Engineer: The starting design is a nanobody against a bacterial DUF86 domain-containing protein.

Target: MTSRIREKIIADRTSWIRQMISGIKALPQDTMDVFTSDPRTVAAAESYLRRGLEALMDIGRHVLAKGFSKVVSEYKDIPVKLRESGVLKEADATIMRELAGYRNRMVHFYDEISTEELYDISTKQLGDIDQVLNAILQWVQTHPEFIEKD

Starting nanobody: QVQLVESGGGLVQAGGSLRLSCAASRRISDFFYMAWFRQAPGKEREFVAKIRIATDTTTYGDSVKGRFTISRDKGKNTVYLQMDSLKPEDTAVYYCAAGSRPSYGNKEEYFDYWGQGTQVTVSS

How does it sit?

Analyst: Structures and binding outcomes here all come from a prediction model, and none is measured. With each chain numbered sequentially, the binder covers a largely helical, acidic patch. In CDR1, Phe32 rests against the target's Arg97 and Glu98. In CDR2, Arg52 forms salt bridges with Glu98 and Asp128, and Ala54 meets Thr94.

In CDR3, Pro102 lies over the target's Glu98, Gly101 and Tyr102, while the backbone from Pro102 to Tyr104 hydrogen-bonds to the target's Arg105, Tyr102 and Glu117. The binder's Lys107 pairs with Glu116, and its Arg101 sits near the similarly charged Arg105.

Engineer: Taking each change on the best design so far, the parent, does Tyr104Asn make the binder bind better?

Analyst: No, predicted binding stays about the same. Tyrosine leans on the target's Gln125, with backbone hydrogen bonds to Tyr102 and Glu117. Asparagine trades these for a hydrogen bond to Gln125, apparently an even exchange. The parent stays.

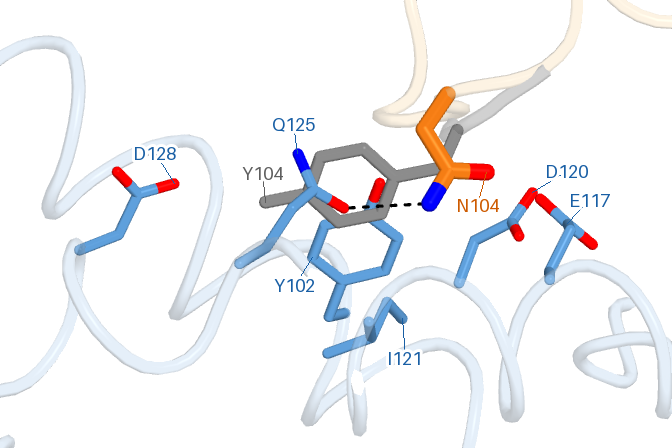
Tyr104Asn near the target's Tyr102, Glu117 and Gln125, with the old side chain gray, the new one orange and target residues blue. Dashes in these pictures mark polar contacts in a single prediction; some don't hold up in repeat predictions, and the text doesn't count them.

Engineer: How would you categorise Phe32Leu?

Analyst: Strongly affinity-reducing, in the prediction. Phenylalanine lies against the target's Arg97 and Glu98, and with leucine the model cannot place the binder reliably. This parent may depend on the broad ring covering those long side chains.

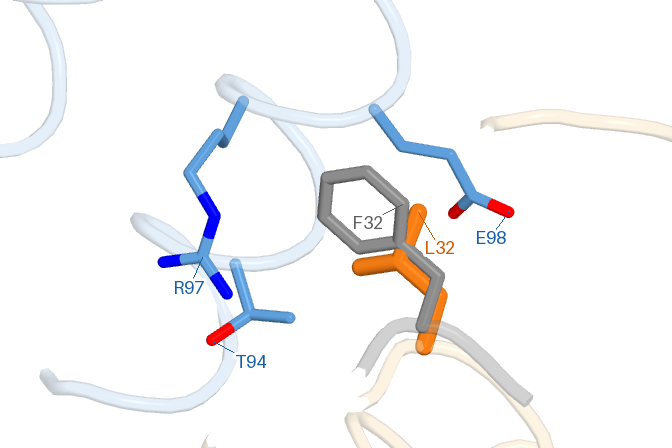
Phe32Leu beside the target's Thr94, Arg97 and Glu98.

Engineer: Is Tyr104Gly an improvement over the parent?

Analyst: No, it's predicted to be on par, and isn't kept. Glycine loses the contact with the target's Gln125 but retains both backbone hydrogen bonds, while the binder's Ser103 and Tyr110 gain contacts with Glu117. The tyrosine ring seems dispensable.

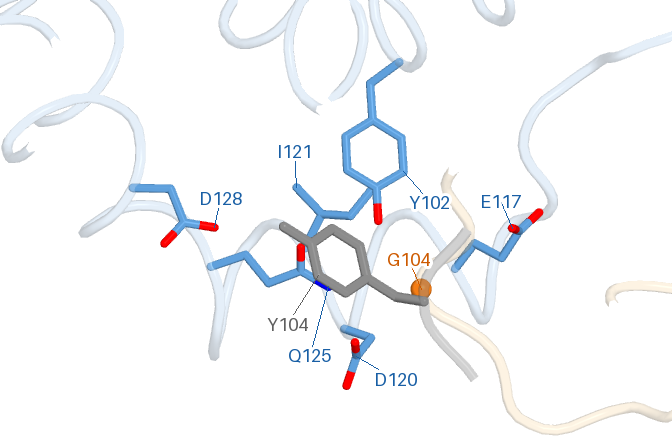
Tyr104Gly with the target's Tyr102, Glu117 and Gln125.

Engineer: Would Arg101Trp make binding worse or better?

Analyst: Much worse, the model predicts. It removes a positive charge near the target's Arg105, yet no dependable pose remains. Tryptophan may be too bulky and rigid for this spot.

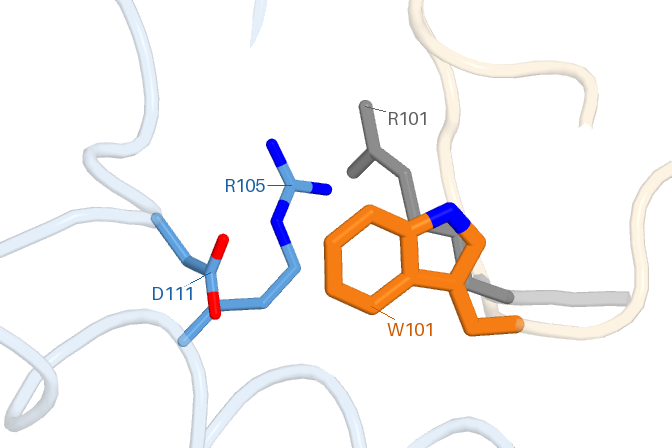
Arg101Trp near the target's Arg105 and Asp111.

Engineer: Does Thr55Trp + Tyr104Gly make the binder stickier?

Analyst: No, it's predicted to be far less sticky, with no settled placement. In the parent, Thr55 in CDR2 only grazes the target's Ile95. Since Tyr104Gly alone is neutral, suspicion falls on the large tryptophan, alone or in combination.

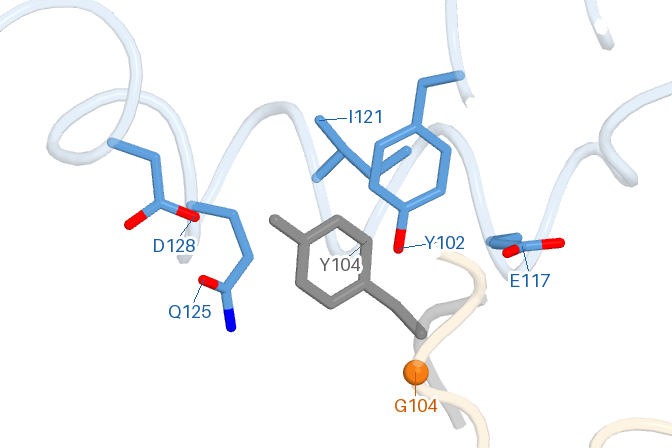
Tyr104Gly, with the variant laid onto the earlier design's pose, near the target's Tyr102, Glu117 and Gln125.

Engineer: Does Gly105Leu + Tyr110Arg compromise recognition of the target?

Analyst: No, predicted recognition improves, and this becomes the parent. The binder's Gly105 has no consistent contact, whereas leucine nestles against the target's Glu116 and Glu117, whose side chains offer nonpolar carbon as well as charge. Tyr110 only brushes Ser114 and Glu117. Arginine there forms salt bridges with Asp111 and Glu117, though it approaches the target's Arg105.

The binder's Ser103 also gains a hydrogen bond to Glu117, and its Arg101 is no longer close to Arg105. This trial cannot divide the credit between the two changes.

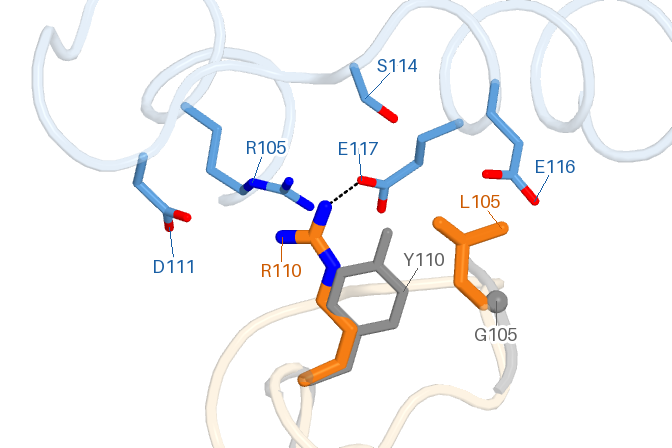
Gly105Leu + Tyr110Arg among the target's Arg105, Asp111, Glu116 and Glu117.

Engineer: Does binding go up with Phe32Gly + Tyr104Phe?

Analyst: No, predicted binding drops sharply, and the pose becomes uncertain. Glycine removes the ring that here touches the target's Thr94, Arg97 and Glu98. Phenylalanine lacks the hydroxyl of Tyr104, which in this parent hydrogen-bonds to Asp128. Earlier trials make position 32 the likelier cause, but neither change is isolated.

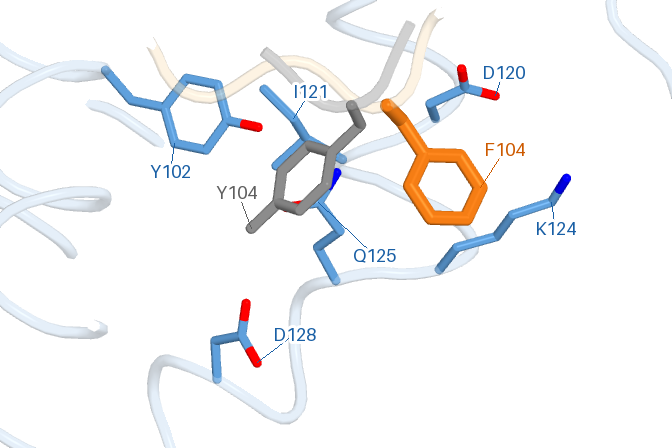
Tyr104Phe near the target's Tyr102, Ile121, Gln125 and Asp128.

Engineer: Which category does Arg101Thr fall into?

Analyst: Affinity-enhancing, as modelled, so it is carried forward. Arginine in this parent has a salt bridge with the target's Asp111. Threonine gives that up and sits against Arg105. A small, neutral residue may fit better beside that positive charge, especially with the binder's Arg110 also pairing with Asp111.

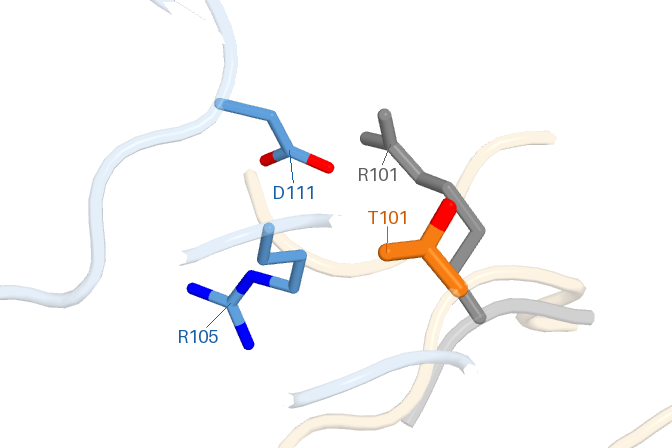
Arg101Thr beside the target's Arg105 and Asp111.

Engineer: Does Pro102Leu improve on the parent?

Analyst: No, it's a large predicted step backward, leaving no trustworthy pose. Proline fits against the target's Glu98, Gly101 and Tyr102, and its backbone hydrogen-bonds to Arg105. Its compact ring probably both suits that surface and holds the loop in shape, which leucine may not do.

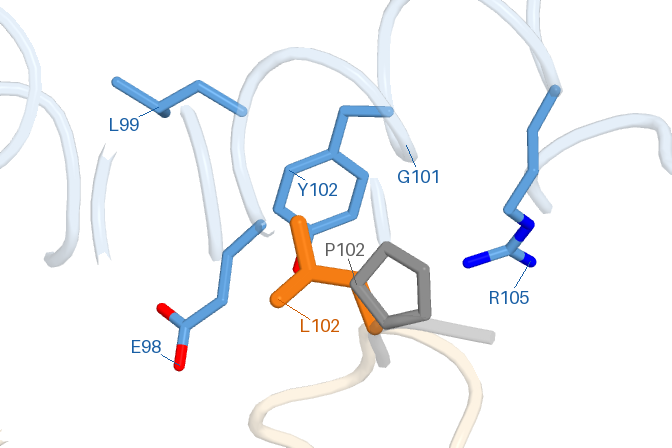
Pro102Leu with the target's Glu98, Gly101, Tyr102 and Arg105.

Engineer: Would Arg52Leu + Lys107Leu leave it worse or better?

Analyst: Far worse, by prediction, with no convincing docked arrangement. Leucines cannot replace the salt bridges from Arg52 to the target's Glu98 and Asp128, or from Lys107 to Glu116. Charge pairing likely matters on this acidic surface, though the two losses can't be weighed separately.

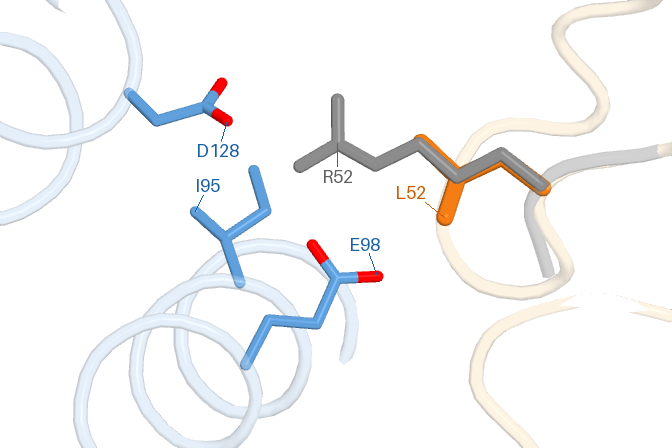
Arg52Leu, with the variant laid onto the earlier design's pose, near the target's Ile95, Glu98 and Asp128.

Engineer: Is the binder stickier with Phe32His?

Analyst: No, it's expected to be much less sticky. Histidine still touches the target's Arg97 and Glu98. Elsewhere, the binder's Ser29 gains a backbone hydrogen bond to Arg97 and Tyr104 meets Asp120, but Ser103 loses its hydrogen bond to the target's Tyr102, and Tyr104 its packing against Tyr102 and Ile121. A more polar ring may seat the whole binder differently.

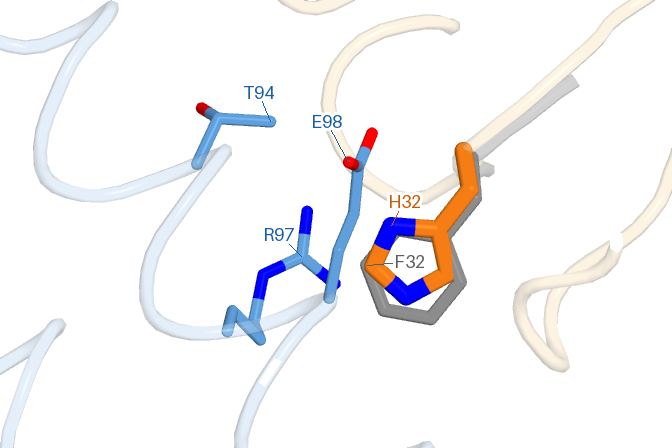
Phe32His against the target's Thr94, Arg97 and Glu98.

Engineer: Does the reversal Arg110Tyr compromise recognition?

Analyst: No, computed recognition is essentially unaffected, and arginine stays. Tyrosine gives up the salt bridge to the target's Asp111, but avoids the like charge of Arg105 and hydrogen-bonds to Glu117. This suggests Leu105 supplied much of the earlier paired gain, although position 101 has changed since.

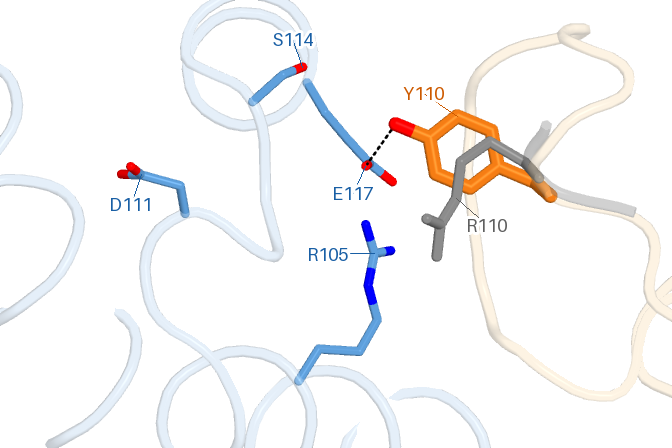
Arg110Tyr near the target's Arg105, Asp111 and Glu117.

Engineer: Does Tyr104Pro make it bind better?

Analyst: Yes, predicted binding goes up greatly, making this the parent. Tyrosine here hydrogen-bonds to the target's Tyr102, Glu117 and Asp128, and touches Tyr102, Ile121 and Gln125. Proline forgoes those hydrogen bonds and tucks against Tyr102, Glu117, Asp120 and Ile121, while the binder's Arg110 regains its salt bridge with Glu117.

Asparagine and glycine were neutral on the starting design, so shrinking the residue is probably not enough. Proline plausibly adds a snug nonpolar fit and a stiffer loop.

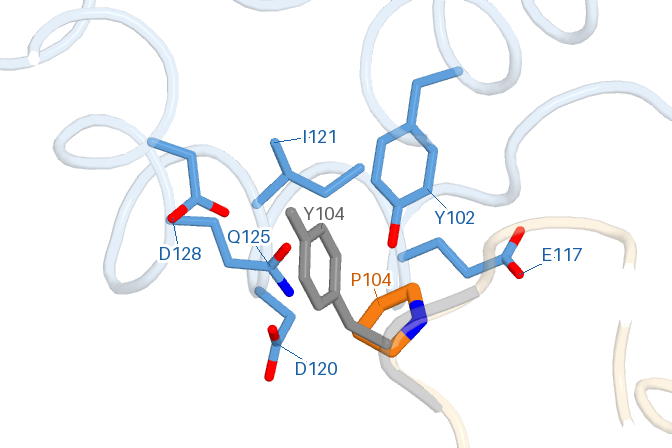
Tyr104Pro among the target's Tyr102, Glu117, Asp120 and Ile121.

Engineer: How would you classify Pro102Tyr + Pro104Arg?

Analyst: Heavily affinity-reducing, according to the model. Tyrosine keeps most of the first proline's contacts and hydrogen-bonds to the target's Gln125, but leaves Gly101. Arginine forms a salt bridge with Asp120, but leaves the target's Tyr102 and Ile121. The binder's Lys107 and Arg110 also lose their bridges to Glu116 and Glu117, respectively. Replacing both prolines may distort the loop at a cost the new polar contacts can't cover.

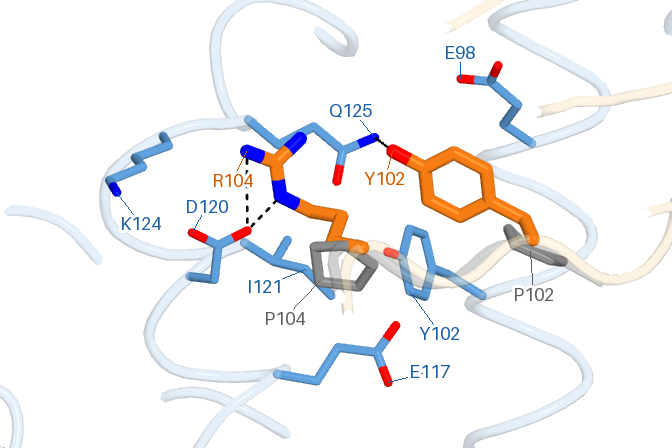
Pro102Tyr + Pro104Arg with the target's Glu98, Tyr102, Asp120 and Gln125.

Engineer: Is Thr101Trp an improvement?

Analyst: No, it's a predicted step backward. Threonine now only skims the target's Arg105 and Asp111. Tryptophan presses against Arg105, and the binder's Ser29 and Thr55 gain contacts with Arg97 and Ile95, but Pro102 comes away from Glu98. Bulk here may displace the neighbouring proline.

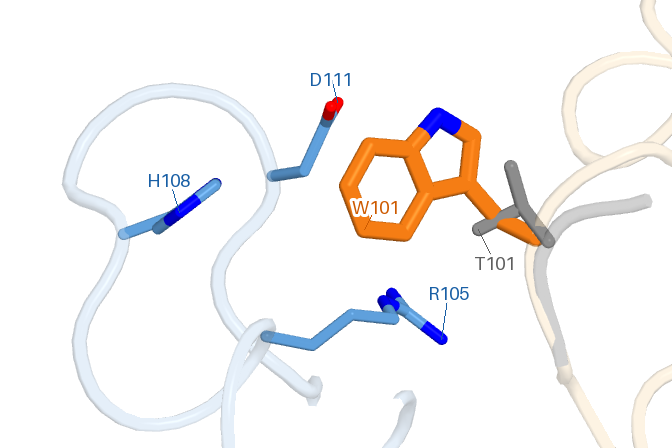
Thr101Trp near the target's Arg105, His108 and Asp111.

Engineer: Would Tyr33His + Pro102Glu be worse or better?

Analyst: Substantially worse, as computed. Position 33 in CDR1 swaps a faint contact with the target's Tyr102 for one with Glu98. Glutamate keeps proline's contacts and adds a salt bridge to the target's Lys76, while the binder's Phe32 and Ala54 pick up Thr94 and Ile95. These contacts don't explain the drop. Lost rigidity, or an acid beside Glu98, might, but histidine could contribute too.

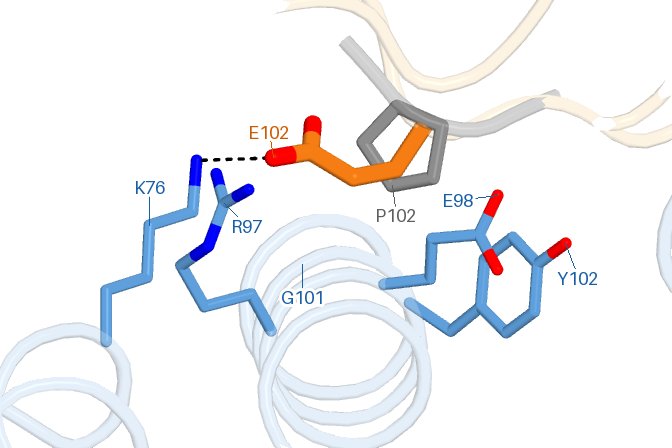
Pro102Glu with the target's Lys76, Glu98, Gly101 and Tyr102.

Engineer: On the present parent, does Phe32Leu make the binder stickier?

Analyst: No, it's predicted to be about equally sticky, so phenylalanine stays. Leucine keeps the contacts with the target's Arg97 and Glu98, and the binder's Ser29 adds a backbone hydrogen bond to Arg97. The same change was very damaging in the starting design, so the remodelled CDR3 may now hold the binder well enough to tolerate it.

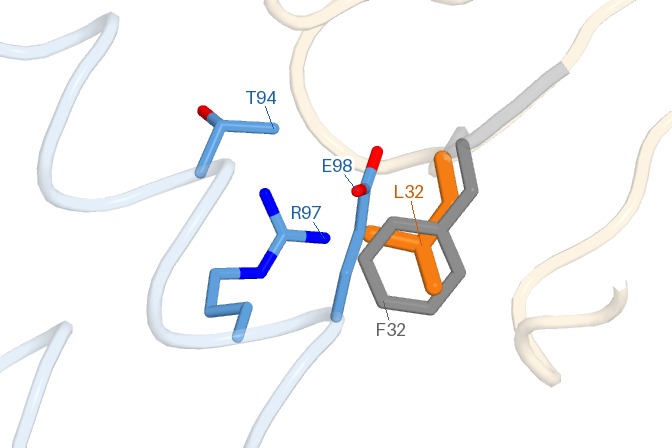
Phe32Leu near the target's Thr94, Arg97 and Glu98.

Engineer: Which design is best overall?

Analyst: The one with Arg101Thr + Tyr104Pro + Gly105Leu + Tyr110Arg, all in CDR3. It has a confidently modelled interface and is predicted to bind far better than the start.

Final nanobody: QVQLVESGGGLVQAGGSLRLSCAASRRISDFFYMAWFRQAPGKEREFVAKIRIATDTTTYGDSVKGRFTISRDKGKNTVYLQMDSLKPEDTAVYYCAAGSTPSPLNKEERFDYWGQGTQVTVSS

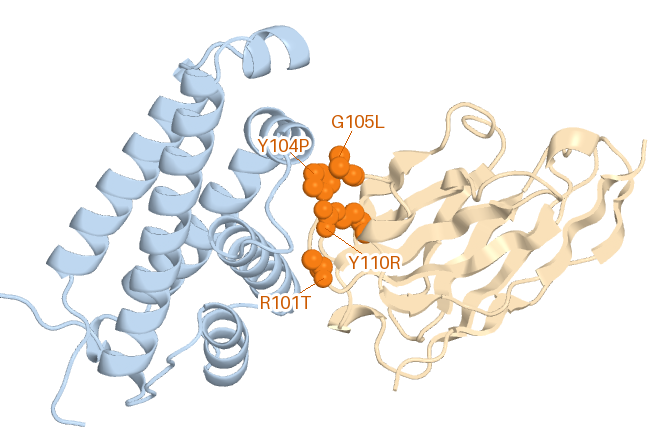
The final complex, with the target pale blue, the binder pale orange and side chains that differ from the start as orange spheres.

Engineer: What does this target want from a binder?

Analyst: The predictions favor a compact, stiff CDR3, with prolines at binder positions 102 and 104 against the target's Tyr102 and its neighbours. They favor leucine at 105 over Glu116 and Glu117, and a small, neutral residue at 101. Position 110 accepts arginine or tyrosine.

Around that loop, they favor keeping Arg52 and Lys107 opposite the target's acids, and a hydrophobic residue at 32 against Arg97 and Glu98. Phenylalanine is the safest there, with leucine tolerated only in the improved design.

They disfavor tryptophan at 101 and probably 55, histidine or probably glycine at 32, replacing Pro102, and removing both of those positive charges together. Extra salt bridges or hydrogen bonds don't appear to make up for a poorer fit of the loop.